Student: What is the target, and where does the binder sit?

Tutor: It is a DUF2203 domain-containing protein from an Acidobacteriota bacterium. A 93-residue minibinder lays its strands across a site made of helices, short strands and loops. All structures and binding effects here are computed rather than measured, so they may be mistaken.

Student: The target sequence is: MDAEPSEPKLFTVQEAQEVVEKIRPMVDRMLRAFSQIREEIESATHEKSLQPGDSEVAQRLESRGVAPRLLKEINGTIQAIQSYGCVVNGPEVGLIDFPCLLGNEIVFLCWKFGEPKIGHWHRIPDGFAGRRALLERDDGAQSVTIVH

The starting binder is: MIYPKTRKSYTDDVYLRVRSYYDEKSGLFLKIINFFDPKKQYNLVLIFLASSKEKLKEKRKEAIKELEEESEKNPDLKEFLKVFKEDVKKELE

Modelled complex:
Amino acid sequence: MDAEPSEPKLFTVQEAQEVVEKIRPMVDRMLRAFSQIREEIESATHEKSLQPGDSEVAQRLESRGVAPRLLKEINGTIQAIQSYGCVVNGPEVGLIDFPCLLGNEIVFLCWKFGEPKIGHWHRIPDGFAGRRALLERDDGAQSVTIVH
Amino acid sequence: MIYPKTRKSYTDDVYLRVRSYYDEKSGLFLKIINFFDPKKQYNLVLIFLASSKEKLKEKRKEAIKELEEESEKNPDLKEFLKVFKEDVKKELE
Repeated sequence: MDAEPSEPKLFTVQEAQEVVEKIRPMVDRMLRAFSQIREEIESATHEKSLQPGDSEVAQRLESRGVAPRLLKEINGTIQAIQSYGCVVNGPEVGLIDFPCLLGNEIVFLCWKFGEPKIGHWHRIPDGFAGRRALLERDDGAQSVTIVH
Repeated sequence: MIYPKTRKSYTDDVYLRVRSYYDEKSGLFLKIINFFDPKKQYNLVLIFLASSKEKLKEKRKEAIKELEEESEKNPDLKEFLKVFKEDVKKELE
């Protein structure tokens, strides 16, 4: 918790899309670090007597420093991504939200790793599960629209 | 195997989202906390990993102490701390 955030930013769809292209490889790296934690757990489980829930696996990973090192890498990557002004809302699943002004309400433009572009938005309390598709304008530009 | 649980908390126009995972085979607990204050555009992500619920609780208590010290320099943290302490208190019941 050492860095102070930059000035708050509200994104247009185009600005958010430009950031997605810059952060995509960083989000990929973050997800790979989470996968590596799971791989270390699975490897340690197979090395032991194969008893489910054996806490020795977790203690071994912590004592070896593998999980703390990978978490430090993840935290550093999150800070780098968020320095663009976006919110890493689901670092373990690659969910990135971009604050956007819709009328007088701040909403999130929503992107999940693997999606080719930003195509959705949601009210902050609704989260990913309640996201709605963006509507395109006739000139191919995208805008945020409230649909009841 | 991971078994996610998610909860949301709302107070004074701020948002706290907590996702909890437990890997039954290793006994590892992962907790991810997102906090967003839309008025201040303040955003915080905390990740905790521990081998037991007790160790996870201690790590969160240590984080609270660190954040309390930092909140003297960064008032935006005060609202997060209020909501975060309440979330931790609820979990202990």

The first mutation is Pro38Val, in a binder loop that grazes target Ile106 and Ile124. How does binding shift, if at all?

Tutor: It is predicted to shift upward, making this design the current lead. Valine grazes the same pair, so contacts don't explain the gain. Removing proline may let the loop settle more comfortably.

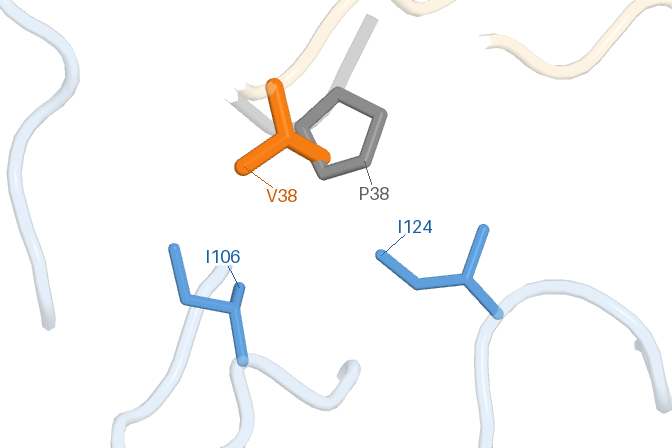
Pro38Val beside target Ile106 and Ile124, with the old side chain gray, the new one orange and target residues blue. These views use one predicted model apiece and draw its polar contacts as dashes; some don't hold up in repeat predictions, and the text doesn't count them.

Student: Next come Ser26Thr in a loop, Phe36Tyr in strand 3 and Gln41Phe in strand 4. Ser26 touches target Ile41, Phe36 lies against target Val87, Phe108 and Ile124, and Gln41 meets target Pro8. Does this design outperform the current lead?

Tutor: Yes, in predicted binding it does, and all three carry forward. Each keeps its partners. Phenylalanine may suit the nonpolar ring of Pro8 better than glutamine does, but no mutation can be credited separately.

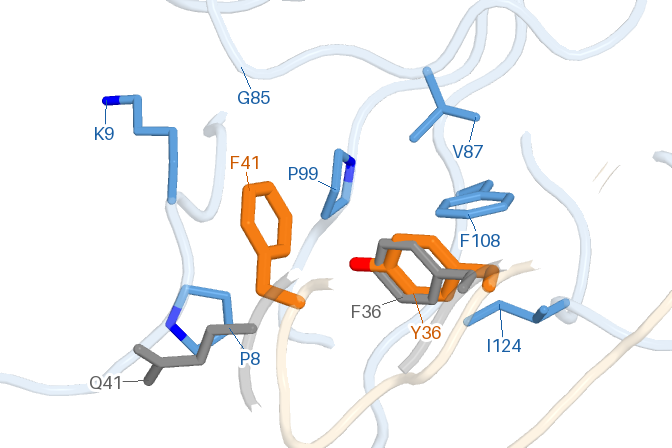
Gln41Phe and Phe36Tyr near target Pro8, Val87, Phe108 and Ile124.

Student: Is binding enhanced by Leu30Pro? That strand 3 leucine rests against target Phe34.

Tutor: No, it is predicted to be greatly diminished, so leucine stays. The binder can no longer be placed reliably. Proline lacks the backbone hydrogen used in strand pairing, so it probably disturbs the sheet here.

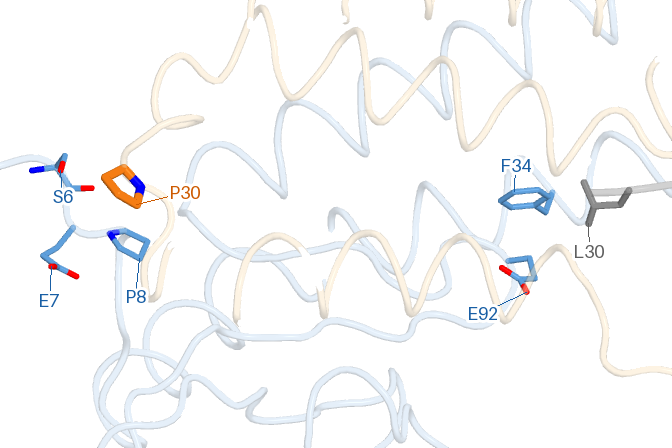
Leu30Pro, laid onto the earlier design's pose, near target Phe34 and Glu92.

Student: Asp23, in strand 2, forms a salt bridge with target Arg38. Does Asp23Trp shift binding?

Tutor: The prediction shifts sharply downward, and the mutation is dropped. No trustworthy bound arrangement emerges. The salt bridge is forfeited, but the trouble may instead be fitting such a bulky ring.

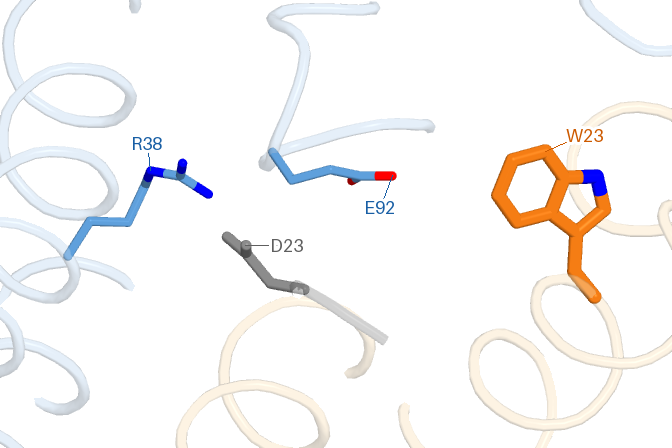
Asp23Trp, overlaid on the earlier pose, near target Arg38 and Glu92.

Student: Asn43His, Val45Ile and Leu49Met all lie in strand 4. Asn43 hydrogen-bonds to target Gln82 and touches Val87, Val45 meets target Ile78, and Leu49 contacts target Ile37 and Leu71. Does this design outperform the current lead?

Tutor: No, it is expected to underperform badly, and none is kept. Its placement is uncertain. Reshaping three target-facing side chains may spoil a close fit, though their effects can't be separated.

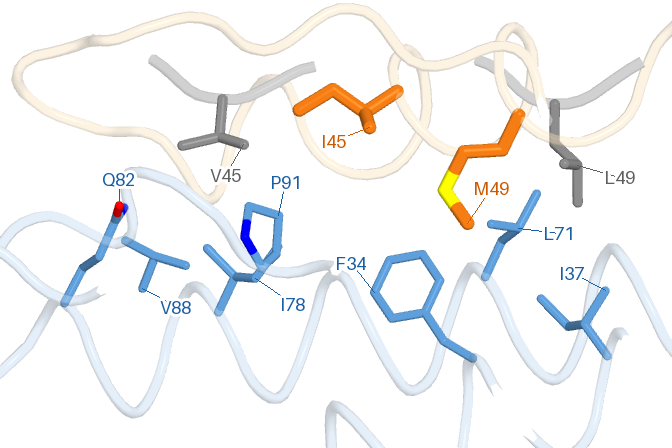
Val45Ile and Leu49Met, overlaid on the earlier pose, near target Ile37, Leu71 and Ile78.

Student: Is binding enhanced by Asn43Pro with Lys55Arg? Asn43 has that hydrogen bond to target Gln82, while Lys55, in the binder's helix, now only brushes target Ala58.

Tutor: Yes, predicted binding is enhanced, and this becomes the current lead. Pro43 gives up the hydrogen bond but nestles against target Gln82 and Val87. Binder Arg55 and Lys59 form salt bridges with target Glu62, and binder Ser51 gains contact with target Gln59 and Glu62. Charge pairing plausibly helps, though either mutation could be responsible.

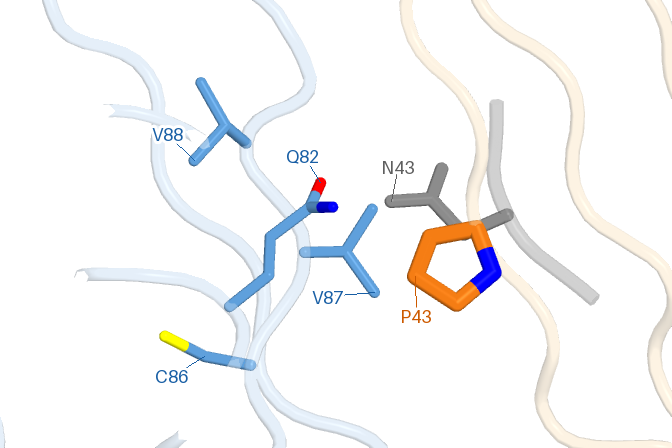
Asn43Pro beside target Gln82 and Val87.

Student: Lys8, in strand 1, hydrogen-bonds to the backbone of target Pro125. How does binding shift with Lys8Arg?

Tutor: It doesn't shift appreciably in the prediction, so lysine stays. Arginine also reaches the backbone of target Asp126, and binder Arg55 presses against target Glu62, but binder Val38 loses its hold on target Ile106. These changes may cancel.

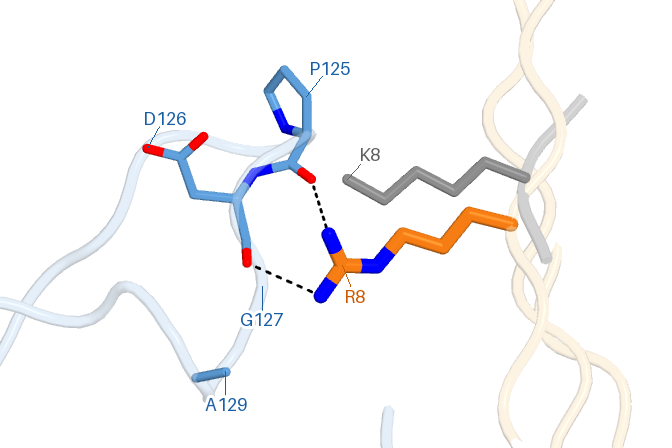
Lys8Arg beside target Pro125 and Asp126.

Student: Ile32, in strand 3, sits against target Pro91 and Glu92. Does Ile32Met outperform the current lead?

Tutor: No, it underperforms in computed binding and is dropped. Methionine trades target Pro91 for Phe34. Binder Lys25 gains target Thr45, but binder Arg19 loses its hydrogen bond to target Asn89, and binder Asp23 and Thr26 lose target Arg38. A compact, branched side chain probably seats the sheet better.

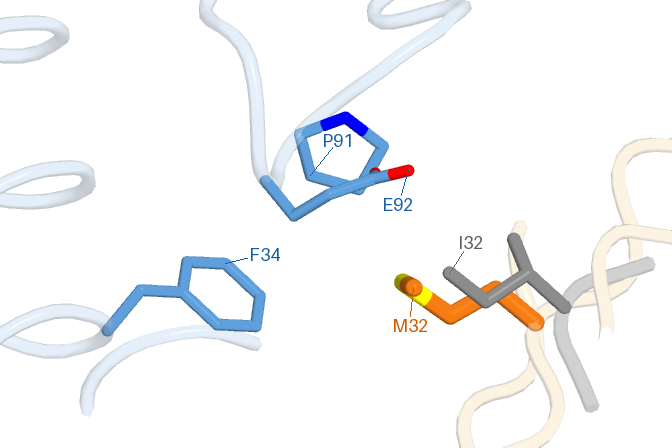
Ile32Met among target Phe34, Pro91 and Glu92.

Student: Is binding enhanced by Val38Tyr, Ala50Ser and Arg55Tyr together? Val38 now rests on target Ile106, Ala50 in strand 4 skims target Glu62, and Arg55 pairs with that glutamate.

Tutor: No, modelled binding is much diminished, and the current lead stands. Tyr38 meets target Ile124 instead, Ser50 has no stable partner, and Tyr55 hardly reaches Glu62. Binder Tyr15, Leu28 and Ser51 also lose contacts. The missing salt bridge is one plausible cause.

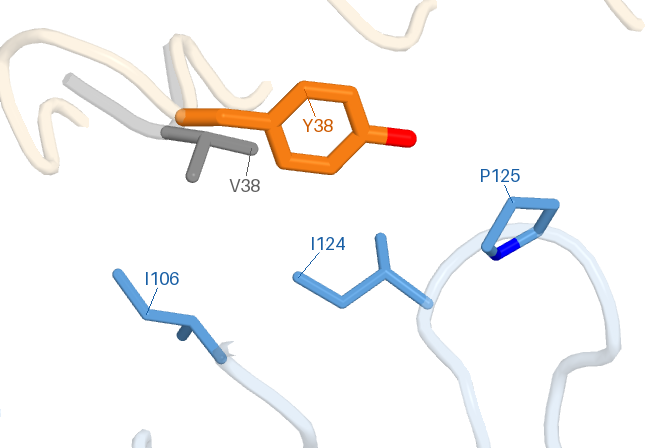
Val38Tyr near target Ile106, Ile124 and Pro125.

Student: Back at Ile32, against target Pro91 and Glu92, does Ile32Val shift binding?

Tutor: No real shift is predicted, and isoleucine remains. Valine keeps both partners, while binder Val45 picks up Pro91. Like isoleucine, valine branches next to the backbone, which may matter more here than size.

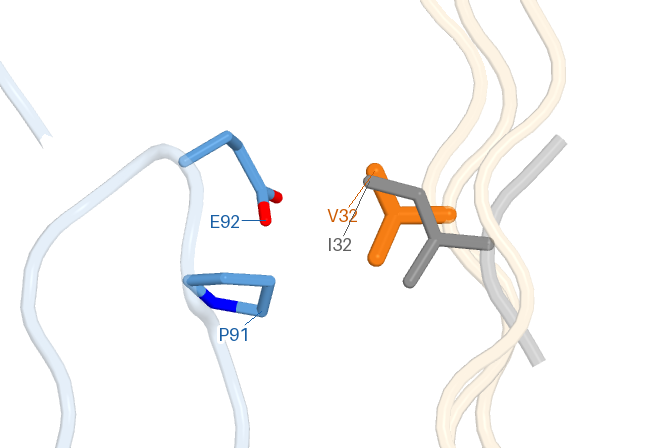
Ile32Val beside target Pro91 and Glu92.

Student: Leu49Lys replaces the leucine lying against target Ile37 and Leu71. Does it outperform the current lead?

Tutor: No, it is predicted to underperform by a wide margin and is discarded. There is no dependable model of the complex. Burying a charge among those hydrophobic side chains is probably costly.

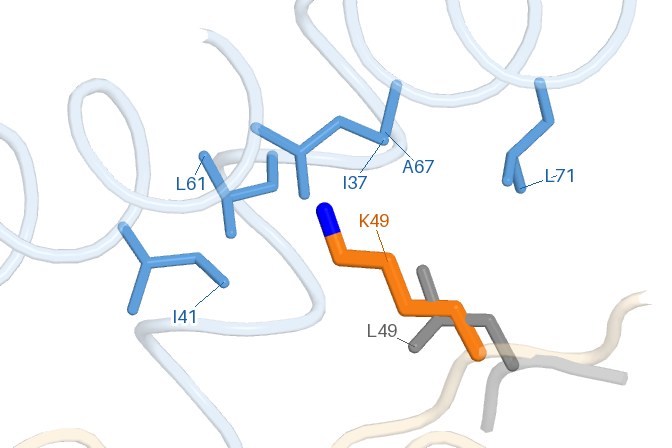
Leu49Lys, overlaid on the earlier pose, near target Ile37, Leu61 and Leu71.

Student: Is binding enhanced by Ile32Met with Leu49Ile? The first site touches target Pro91 and Glu92, the second target Ile37 and Leu71.

Tutor: No, expected binding is strongly diminished, and neither is kept. Met32 holds both partners this time, but Ile49 loses Ile37. Binder Phe41 moves from target Leu10 and Ile106 to Gly85 and Cys86, and binder Ser51 loses its packing with target Glu62. Since Ile32Met alone costs less, leucine's shape at 49 appears to matter.

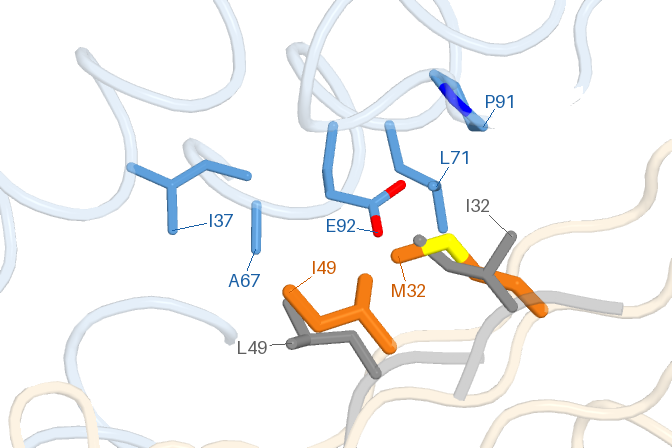
Leu49Ile and Ile32Met near target Ile37, Leu71, Pro91 and Glu92.

Student: How does binding shift with Arg19Ser and Leu49Asn? Arg19, in strand 2, hydrogen-bonds to the backbone of target Asn89 and forms a salt bridge with target Glu92. Leu49 still touches target Ile37 and Leu71.

Tutor: It shifts far downward in the prediction, so both are dropped. The binder finds no convincing position. Losing a charge pair and putting a polar amide on a hydrophobic patch could each contribute.

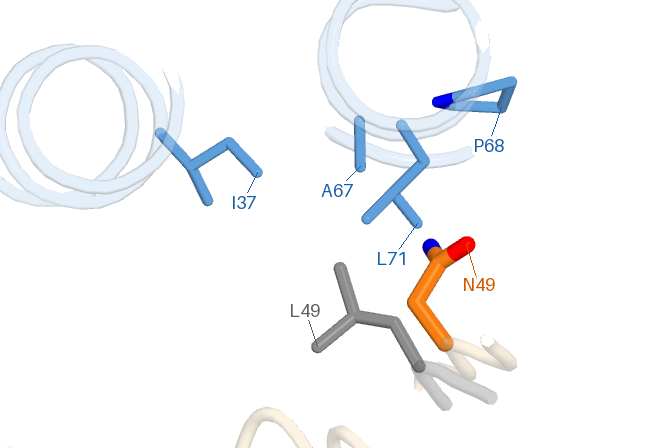
Leu49Asn, overlaid on the earlier pose, near target Ile37, Ala67 and Leu71.

Student: Asp23His replaces the salt-bridge partner of target Arg38, and Arg60Ile changes a binder helix residue with no lasting target contact. Does the pair outperform the current lead?

Tutor: Yes, it is predicted to bind better and becomes the current lead. His23 lies against target Ile41, while Ile60 still has no steady partner. Binder Lys25 gains target Thr45 and binder Val45 gains target Pro91, although Arg19 loses its Asn89 hydrogen bond and binder Thr26 leaves target Arg38 and Ile41. Histidine may fit where tryptophan is too large, but Arg60Ile could also contribute.

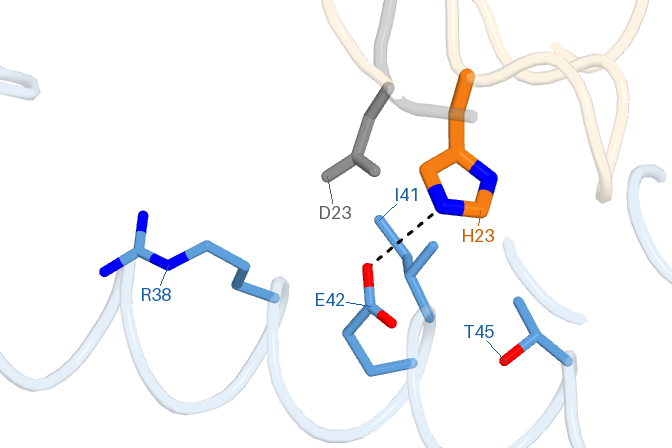
Asp23His near target Arg38, Ile41 and Thr45.

Student: Tyr21, in strand 2, both leans on target Glu92 and hydrogen-bonds to it. Is binding enhanced by Tyr21Arg?

Tutor: No, predicted binding is diminished, so tyrosine stays. Despite its complementary charge, arginine makes no persistent target contact, and binder Val45 loses target Pro91. The rigid ring probably positions a hydrogen bond better than a flexible chain can.

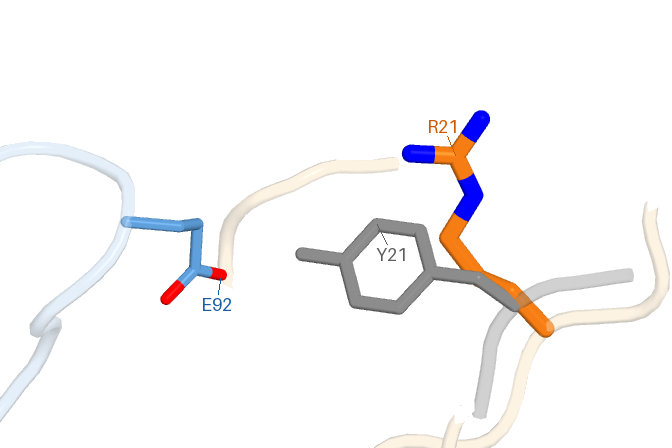
Tyr21Arg beside target Glu92.

Student: In the current lead, Lys8 only brushes target Pro125 and Asp126. Does Lys8Arg shift binding in this setting?

Tutor: Computed binding stays about level, and lysine is retained. Arginine touches the same pair just as lightly, suggesting a peripheral position.

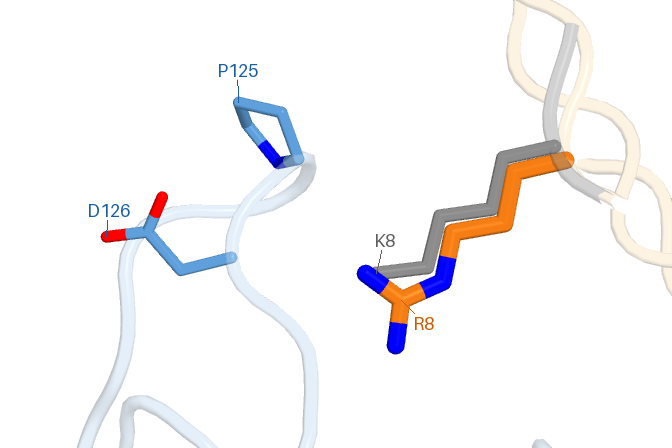
Lys8Arg near target Pro125 and Asp126.

Student: Which design is best overall?

Tutor: The one carrying Asp23His, Ser26Thr, Phe36Tyr, Pro38Val, Gln41Phe, Asn43Pro, Lys55Arg and Arg60Ile. It is predicted to bind far better than the start, with a confidently modelled interface.

Its sequence is: MIYPKTRKSYTDDVYLRVRSYYHEKTGLFLKIINFYDVKKFYPLVLIFLASSKERLKEKIKEAIKELEEESEKNPDLKEFLKVFKEDVKKELE

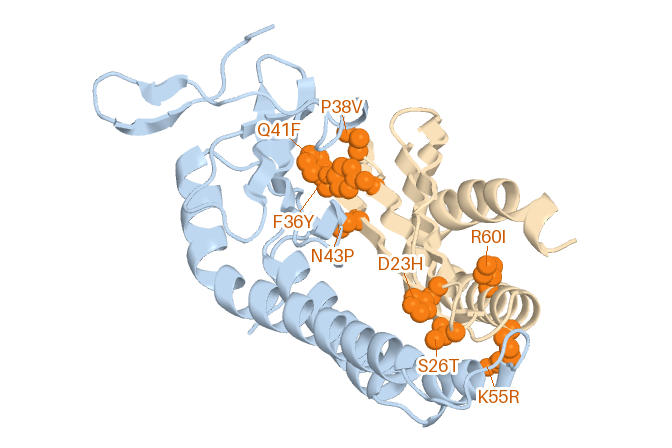
The final complex, with the target pale blue, the binder pale orange and side chains that differ from the start as orange spheres.

Student: So what does this target want from a binder?

Tutor: The predictions favor a sheet with closely fitted hydrophobic side chains: leucine at 49 against target Leu71, and isoleucine or valine at 32 against target Pro91. Binder Tyr36, Val38 and Phe41 cover the patch around target Val87, Ile106 and Ile124, while Pro43 and Val45 meet target Gln82 and Ile78.

They also favor partners for two target glutamates: Arg19 and Tyr21 for Glu92, and positive side chains at 55 and 59 for Glu62. A modest ring at 23 seems to suit target Ile41. Many of these preferences rest on combined mutations or contacts alone, so they are tentative.

They disfavor charge or altered branching at 49, methionine at 32, tryptophan at 23 and arginine at 21. Proline depends on its setting: it is accommodated at 43, but best avoided at 30, within strand 3.